Q: Which proteins are in play, and how does the starting design sit on its target?
The target, a nucleotidyltransferase domain-containing protein from Chitinophagaceae: MDNRVAQIAKEYKTNLQQIYGNELAELVLFGSHARGDYHEESDIDFAIVLHSPDTRASAELIKTSPLSSRLSIKYGVAISSLPVALHKKQTSMLGVYREIRKDGITI
The starting binder, a 70-residue minibinder: MRRRRLLRATLSLYDEDSDRLVKEHRVVVPADRVDSSLFQKILEVVDDSGADGDSFYVFFWFSFRFRRRR

Backbone model:
Amino acid sequence: MDNRVAQIAKEYKTNLQQIYGNELAELVLFGSHARGDYHEESDIDFAIVLHSPDTRASAELIKTSPLSSRLSIKYGVAISSLPVALHKKQTSMLGVYREIRKDGITI
Amino acid sequence: MRRRRLLRATLSLYDEDSDRLVKEHRVVVPADRVDSSLFQKILEVVDDSGADGDSFYVFFWFSFRFRRRR
């Protein structure tokens, strides 16, 4: 993992913990930066894993978008976020969740 | 500031049952106009599209390196 990506991930997690407290189960880096096959213009992909079984992605994106946009502007990189319930991250057979389990790096 | 910094906000809506992209909505905004009320308006446009919010999952991201097409 690139040192700049690690810095961004740590800052993102710290601020997400302020938003979510104990509801934040994990922050997981996935995609090309987790695999190591990224290029200069690659997004930094994060899964925001929450304990609530009733997680609704649109509601969570409203809560977190000011933070992720601020970090994107600060560091000049695209930050992609996927809010997801912990049980779904652990058990879903959908490709995006299998990728997160296979290649993801918990911050 | 002589050059405005523009960002493209992208919402990608997927059907949870099929994992297919159902809708994509993009808005170009100046970086200094990125705030929570603008995000709420963008997400409300997606909700007003008639998509079933309970059956979908959504990615949201900013693209920082793009050029506006004319």
């Amino acid at each position: 993992m690139d040192n700049r990506v690690a810095q961004i991930a740590k800052e993102y997690k710290t601020n997400l913990q302020q938003i979510y407290g104990n509801e934040l189960a994990e922050l997981v880096l996935f995609g090309s930066h987790a695999r190591g096959d990224y290029h200069e213009e690659s997004d930094i992909d994060f899964a925001i894993v929450l304990h609530s079984p009733d997680t609704r992605a649109s509601a969570e994106l409203i809560k977190t978008s000011p933070l992720s946009s601020r970090l994107s502007i600060k560091y000049g990189v695209a930050i992609s976020s996927l809010p997801v319930a912990l049980h779904k991250k652990q058990t879903s057979m959908l490709g995006v969740y299998r990728e997160i389990r296979k290649d993801g790096i918990t911050i | 500031m002589r050059r405005r910094r523009l960002l493209r906000a992208t919402l990608s809506l997927y059907d949870e049952d099929s994992d297919r992209l159902v809708k994509e909505h993009r808005v170009v905004v100046p970086a200094d106009r990125v705030d929570s009320s603008l995000f709420q308006k963008i997400l409300e446009v997606v909700d007003d599209s008639g998509a079933d919010g309970d059956s979908f999952y959504v990615f949201f991201w900013f693209s920082f390196r793009f050029r506006r097409r004319r």

A: The binder lays its third strand, residues 57 to 64, alongside the target strand holding S80 and S81, with a backbone hydrogen bond between binder F60 and target S81. Binder F39 and L43, on a helix, cover target S65, P66, S69 and I62. Binder L7 rests on target I73. At the edge, binder E16 forms a salt bridge with target K88, and D19 touches target L94. Structures and outcomes here are all computed: plausible model predictions that no experiment has checked.

Q: Take the mutant with F39M, F62M and F64H. Is its association with the target predicted to be less stable?

A: No, the predicted stability is about the same. In the starting design, F39 covers S65, P66 and S69, F62 touches S69, and F64 sits on I73 and G76. The model doesn't place the mutant's new side chains with confidence, so contacts can't explain the tie. The starting design remains the best so far.

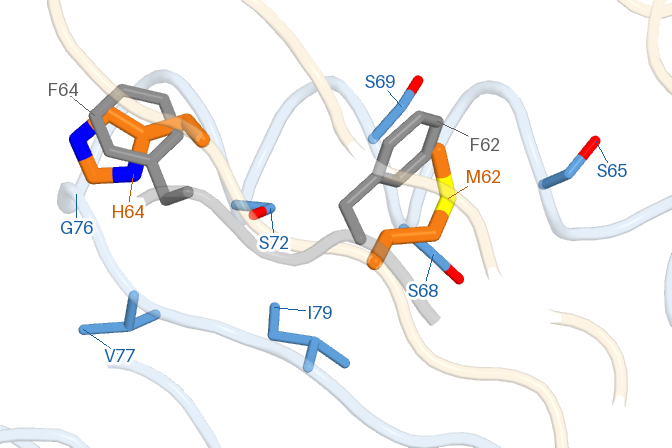
Close-up of F62M and F64H near target S65, S69 and G76, with old side chains gray, new ones orange and target residues blue. Throughout, dashed lines are the polar contacts of just the one model drawn; only those that persist from model to model count as bonds in the text.

Q: Do F60L and W61K together compromise predicted binding relative to the best design so far?

A: No, they are predicted to be a large improvement, and both are carried forward. L60 still touches target L61 and keeps the backbone bond to S81, though it gives up F60's contact with S65. W61 only touches S80; K61 touches S80 and also forms a salt bridge with target D43. That new charge pairing is a likely contributor, but the two changes aren't tested apart.

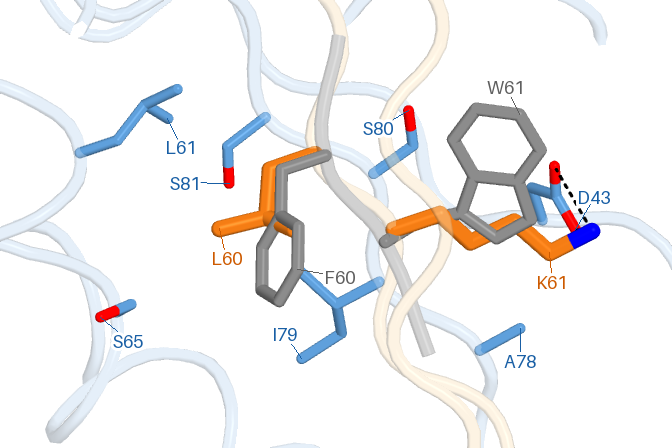
Close-up of F60L and W61K, with target D43, L61, S80 and S81 among the residues drawn.

Q: What do D54P and S63E do to predicted affinity for the target?

A: They are predicted to raise it, so both changes are kept. D54 has only a slight contact with target K88, whereas P54 makes a hydrogen bond to K88 through its own backbone. E63 stays against A78, as S63 does. The firmer link to K88 may help, though the share owed to each change is unknown.

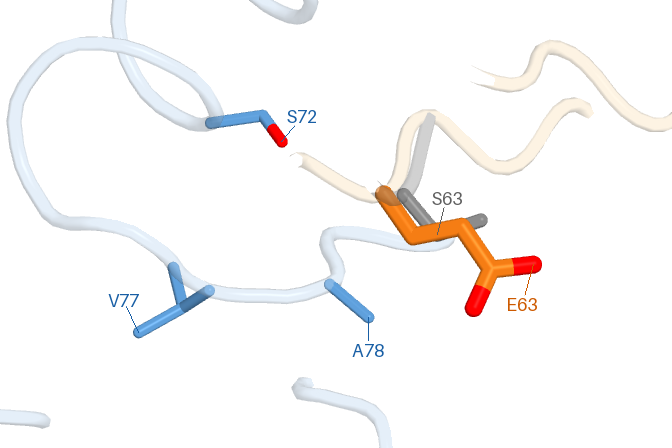
Close-up of S63E, with target S72, V77 and A78 drawn.

Q: Is the K61Y, F62Y mutant predicted to be a stronger binder than the best design so far?

A: No, far weaker, by prediction. Y61 still touches D43 and S80 but loses the salt bridge to D43, since tyrosine lacks lysine's positive charge. Y62 keeps F62's contacts with S65, S68 and S69 and its backbone bonds, and adds a hydrogen bond to S65. The lost charge pairing is the clearest cost, though the changes come as a pair. Neither is kept.

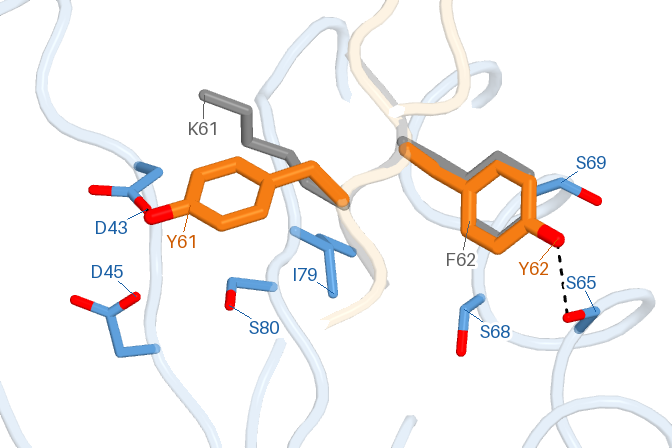
Close-up of K61Y and F62Y, with target D43, S65, S69 and S80 among the residues drawn.

Q: Do D15S and V58W make the predicted association less stable?

A: No, it is expected to be about as stable. D15 doesn't touch the target, and neither does S15. V58 rests on A57, and W58 does the same, so the larger hydrophobic side chain seems to be tolerated without adding anything. The best design so far is unchanged.

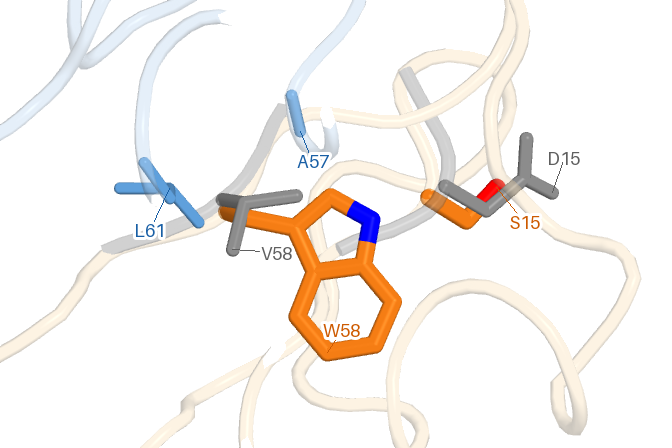
Close-up of D15S and V58W, with target A57 and L61 drawn.

Q: Does combining L7F with L11S compromise predicted binding?

A: No, the mutant is predicted to match the best design so far, which stays in place. L7 touches I73; F7 reaches S69 and S72 as well. L11 is only marginally near target L61, and S11 loses even that. Elsewhere, F64's backbone bond to S72 disappears, as does L43's contact with S58. These gains and losses may roughly cancel.

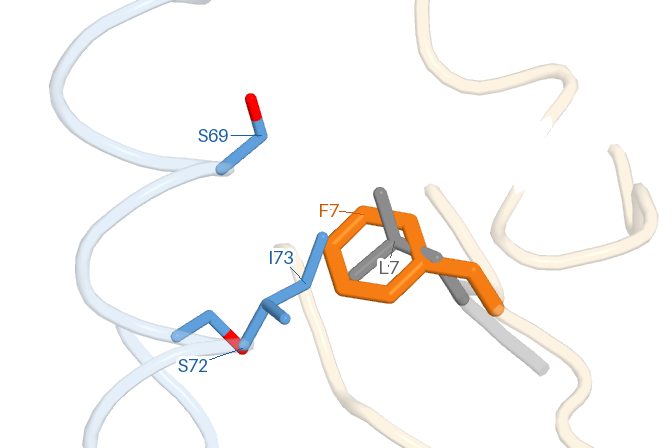
Close-up of L7F, with target S69, S72 and I73 drawn.

Q: What does the L7S, F62V mutant do to predicted affinity?

A: It is predicted to lower it greatly, and the mutant is dropped. S7 no longer touches I73, and V62 keeps S68 but loses S65 and S69, while its backbone bonds remain. Binder D52 also loses hydrogen bonds to A57 and S58. Both new side chains are smaller, so the likeliest reason is lost hydrophobic cover, with the blame unassigned between them.

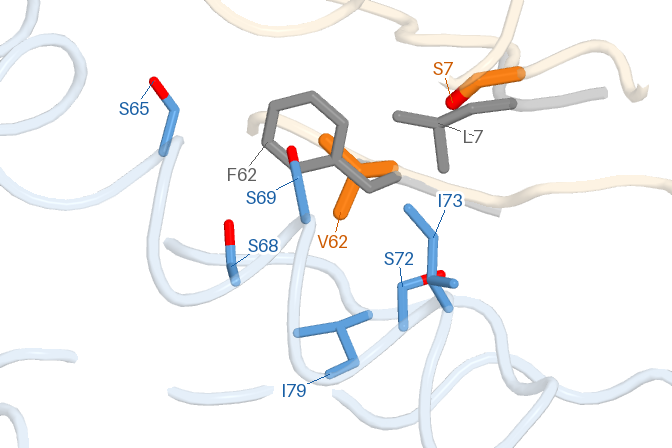
Close-up of L7S and F62V, with target S65, S68, S69 and I73 among the residues drawn.

Q: Is the mutant with L7V and F59W a stronger predicted binder?

A: No, a weaker one, according to the model, so neither change is kept. V7 still touches I73. W59 keeps F59's contacts with F30, L82 and V96 and adds D45 and S80. However, K61 loses its salt bridge with D43, and F39 loses S69. The bulkier ring may gain contacts at the expense of better ones nearby.

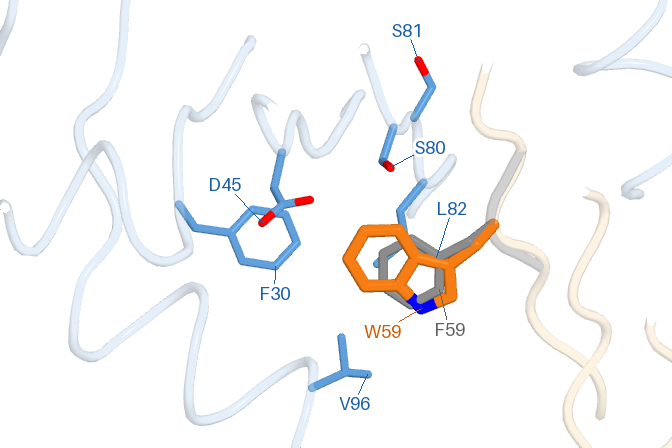
Close-up of F59W, with target F30, D45, S80, L82 and V96 among the residues drawn.

Q: Do V46N, D52Q and P54D make the predicted association less stable?

A: Yes, much less stable, as modelled; the best design so far stands. D52 has a salt bridge with target R56 and hydrogen bonds to A57 and S58; Q52 retains only a faint contact with R56. N46 loses V46's light touch on S58 and L61. D54 keeps the backbone bond to K88. Glutamine's missing negative charge probably matters, though three changes are mixed here.

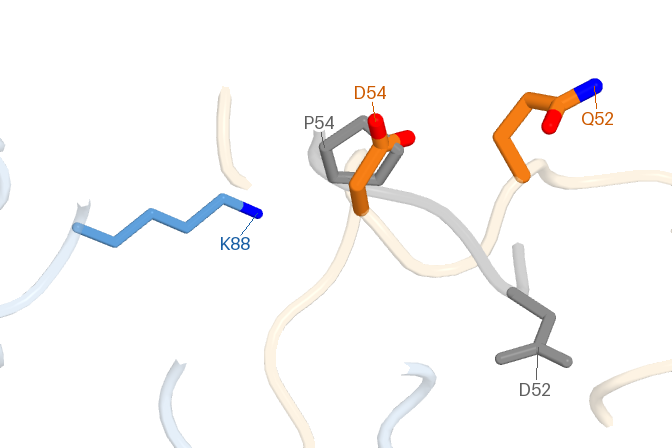
Close-up of D52Q and P54D, the old binder laid onto the new pose, with target K88 drawn.

Q: Do L7Y, L11R and Q40N compromise predicted binding?

A: Yes, severely, by prediction, and none is kept. Yet Y7 gains hydrogen bonds to S69 and a contact with S72 while staying on I73, and R11 gains a hydrogen bond to S58. N40 merely trades a slight contact with I62 for one with S65. Among the losses are F39's contact with S65 and L43's with S58. The contacts don't account for so large a drop.

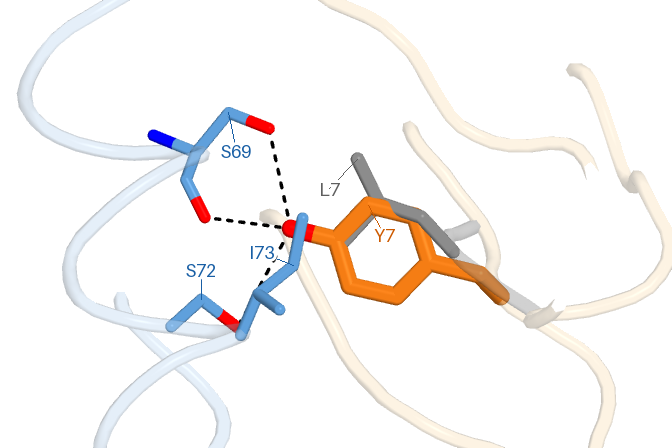
Close-up of L7Y, with target S69, S72 and I73 drawn.

Q: What do D19G and E63S do to predicted affinity?

A: They are predicted to lower it, so D19 and E63 stay. D19 rests on L94, but G19 hardly meets it, having no side chain to offer. S63 still touches A78, just as E63 does. F64's backbone bond to S72 is lost too, while R5 gains a hydrogen bond to the backbone of I73. The thinner cover at L94 may contribute, but the changes aren't separated.

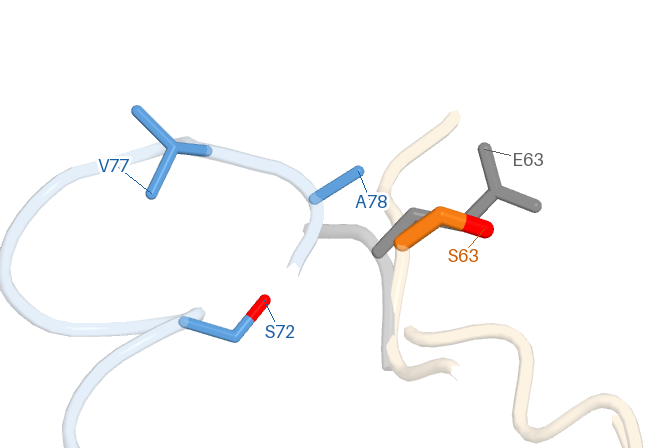
Close-up of E63S, with target S72, V77 and A78 drawn.

Q: Is the V58W, F59T mutant a stronger predicted binder than the best design so far?

A: No, equivalent, in the model's estimate, and the best design so far doesn't change. W58 again keeps A57. T59 holds on to L82 but gives up F59's contacts with F30 and V96. P54's backbone bond to K88 goes, while D19 gains a hydrogen bond to the backbone of V96. The large ring at 59 may therefore be worth little here.

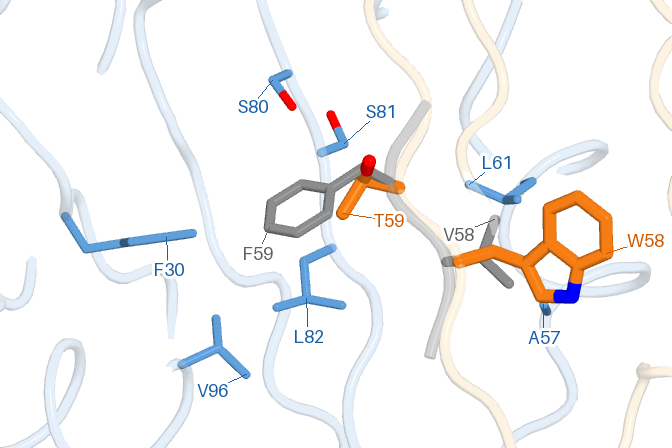
Close-up of V58W and F59T, with target F30, A57, L82 and V96 among the residues drawn.

Q: Do Y57M, F59T and F64V make the predicted association less stable?

A: No, it is predicted to become more stable, and all three are carried forward. M57 keeps Y57's contacts with L82 and V96 and exchanges L94 for Y97. T59 keeps only L82. V64 stays on I73 but loses G76 and the backbone bond to S72. R5 now makes a hydrogen bond to the backbone of I73. Methionine's flexible, hydrophobic chain may suit the patch around L82, though no single change can claim the gain.

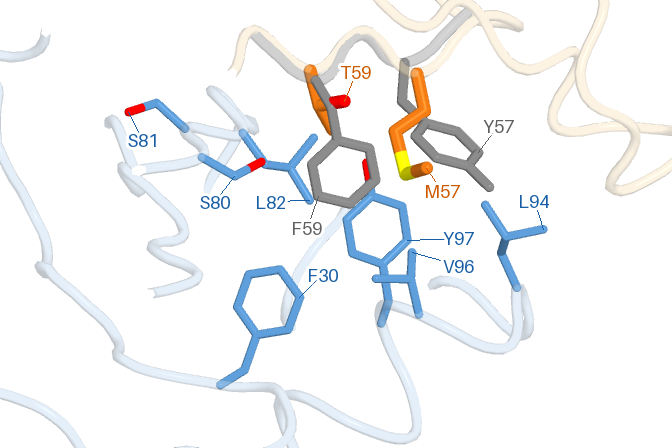
Close-up of Y57M and F59T, with target F30, L82, V96 and Y97 among the residues drawn.

Q: Do L11V and L38K compromise predicted binding?

A: Yes, the mutant is predicted to bind less well, and it is set aside. Neither position touches the target before or after. Nearby shifts are mixed: F39 loses P66 and V46 loses S58, while D47 gains a salt bridge with R56. The contacts leave the drop unexplained.

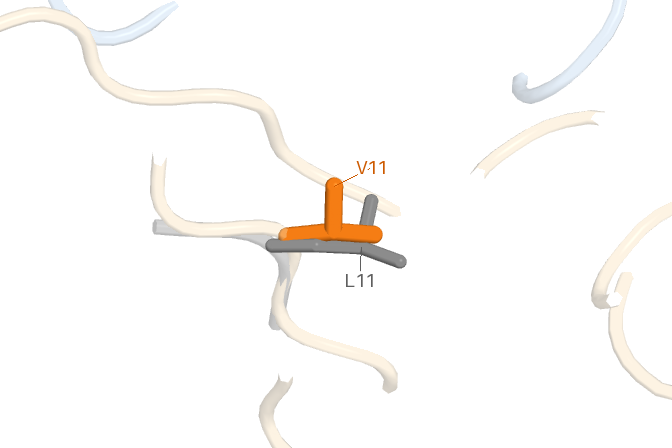
Close-up of L11V, with no target residue close enough to be drawn.

Q: What does pairing R5W with V34D do to predicted affinity?

A: It is predicted to lower it greatly, so R5 and V34 remain. R5's side chain has a hydrogen bond to the backbone of I73, and W5 touches nothing on the target. V34 lies lightly against S69 and I73; D34 loses both. Aspartate's charge is probably a poor match for hydrophobic I73, but either change could be responsible.

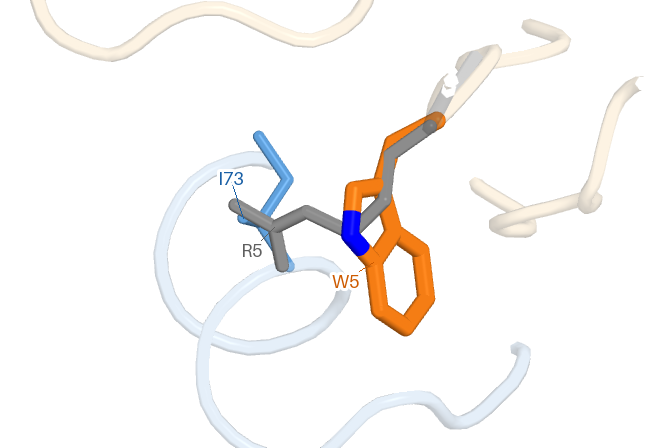
Close-up of R5W, with target I73 drawn.

Q: Is the mutant with S36N, F39I and V58W a stronger predicted binder?

A: No, weaker, the model suggests, and none of the three is kept. I39 still covers S65 and P66 but loses F39's contact with S69. N36 gains a slight touch on P66, and W58 keeps A57 but loses target L61. Isoleucine's smaller reach is one possible reason, given that V58W sits in two earlier mutants that hold level.

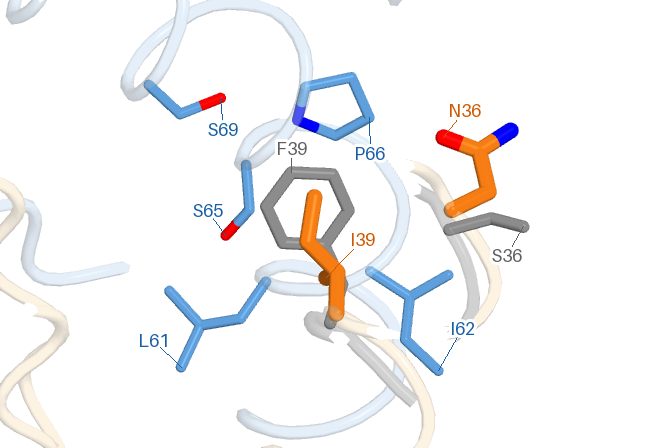
Close-up of S36N and F39I, with target S65, P66 and S69 among the residues drawn.

Q: Which design ends up best, and what sets it apart from the start?

A: The best is the mutant that brings in Y57M, F59T and F64V on top of F60L, W61K, D54P and S63E. It is predicted to bind far better than the starting design.
The final binder: MRRRRLLRATLSLYDEDSDRLVKEHRVVVPADRVDSSLFQKILEVVDDSGADGPSFMVTLKFEVRFRRRR

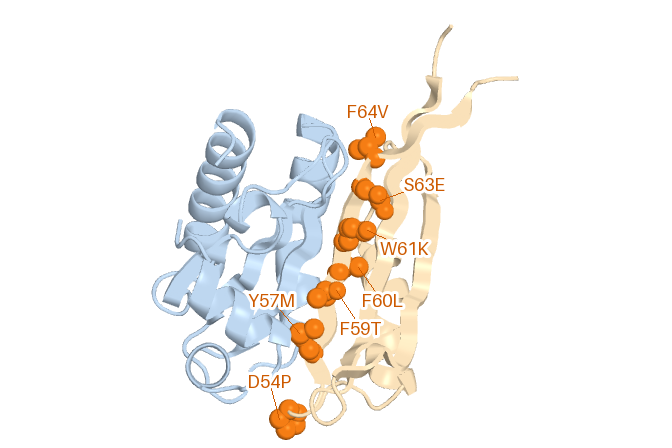
The whole final complex, target pale blue and binder pale orange, with the side chains that differ from the start as orange spheres.

Q: What does this target want from a binder?

A: The predictions favor a third strand paired with target I79 and S81, carrying mixed side chains. Position 61 favors lysine, which can pair with D43. Position 62 favors phenylalanine over tyrosine or valine, though each of those is tested only alongside another change, and methionine holds level in the first mutant. M57, T59, L60, E63 and V64 all belong to improved combinations, so their separate worth is open. Position 58 accepts valine or tryptophan.

Around I73, position 7 favors a hydrophobic side chain: leucine serves, and phenylalanine holds level, while the mutants with serine, valine or tyrosine all do worse in company with other changes. R5 and V34 also look worth keeping. On the helix, F39 seems a safer choice than isoleucine. In the loops, D52 suits R56 and S58, and P54 suits K88.

What to avoid, on these predictions, is giving up the charges at 52 and 61, trimming the cover over I73, or assuming that a bigger ring or an extra hydrogen bond must help.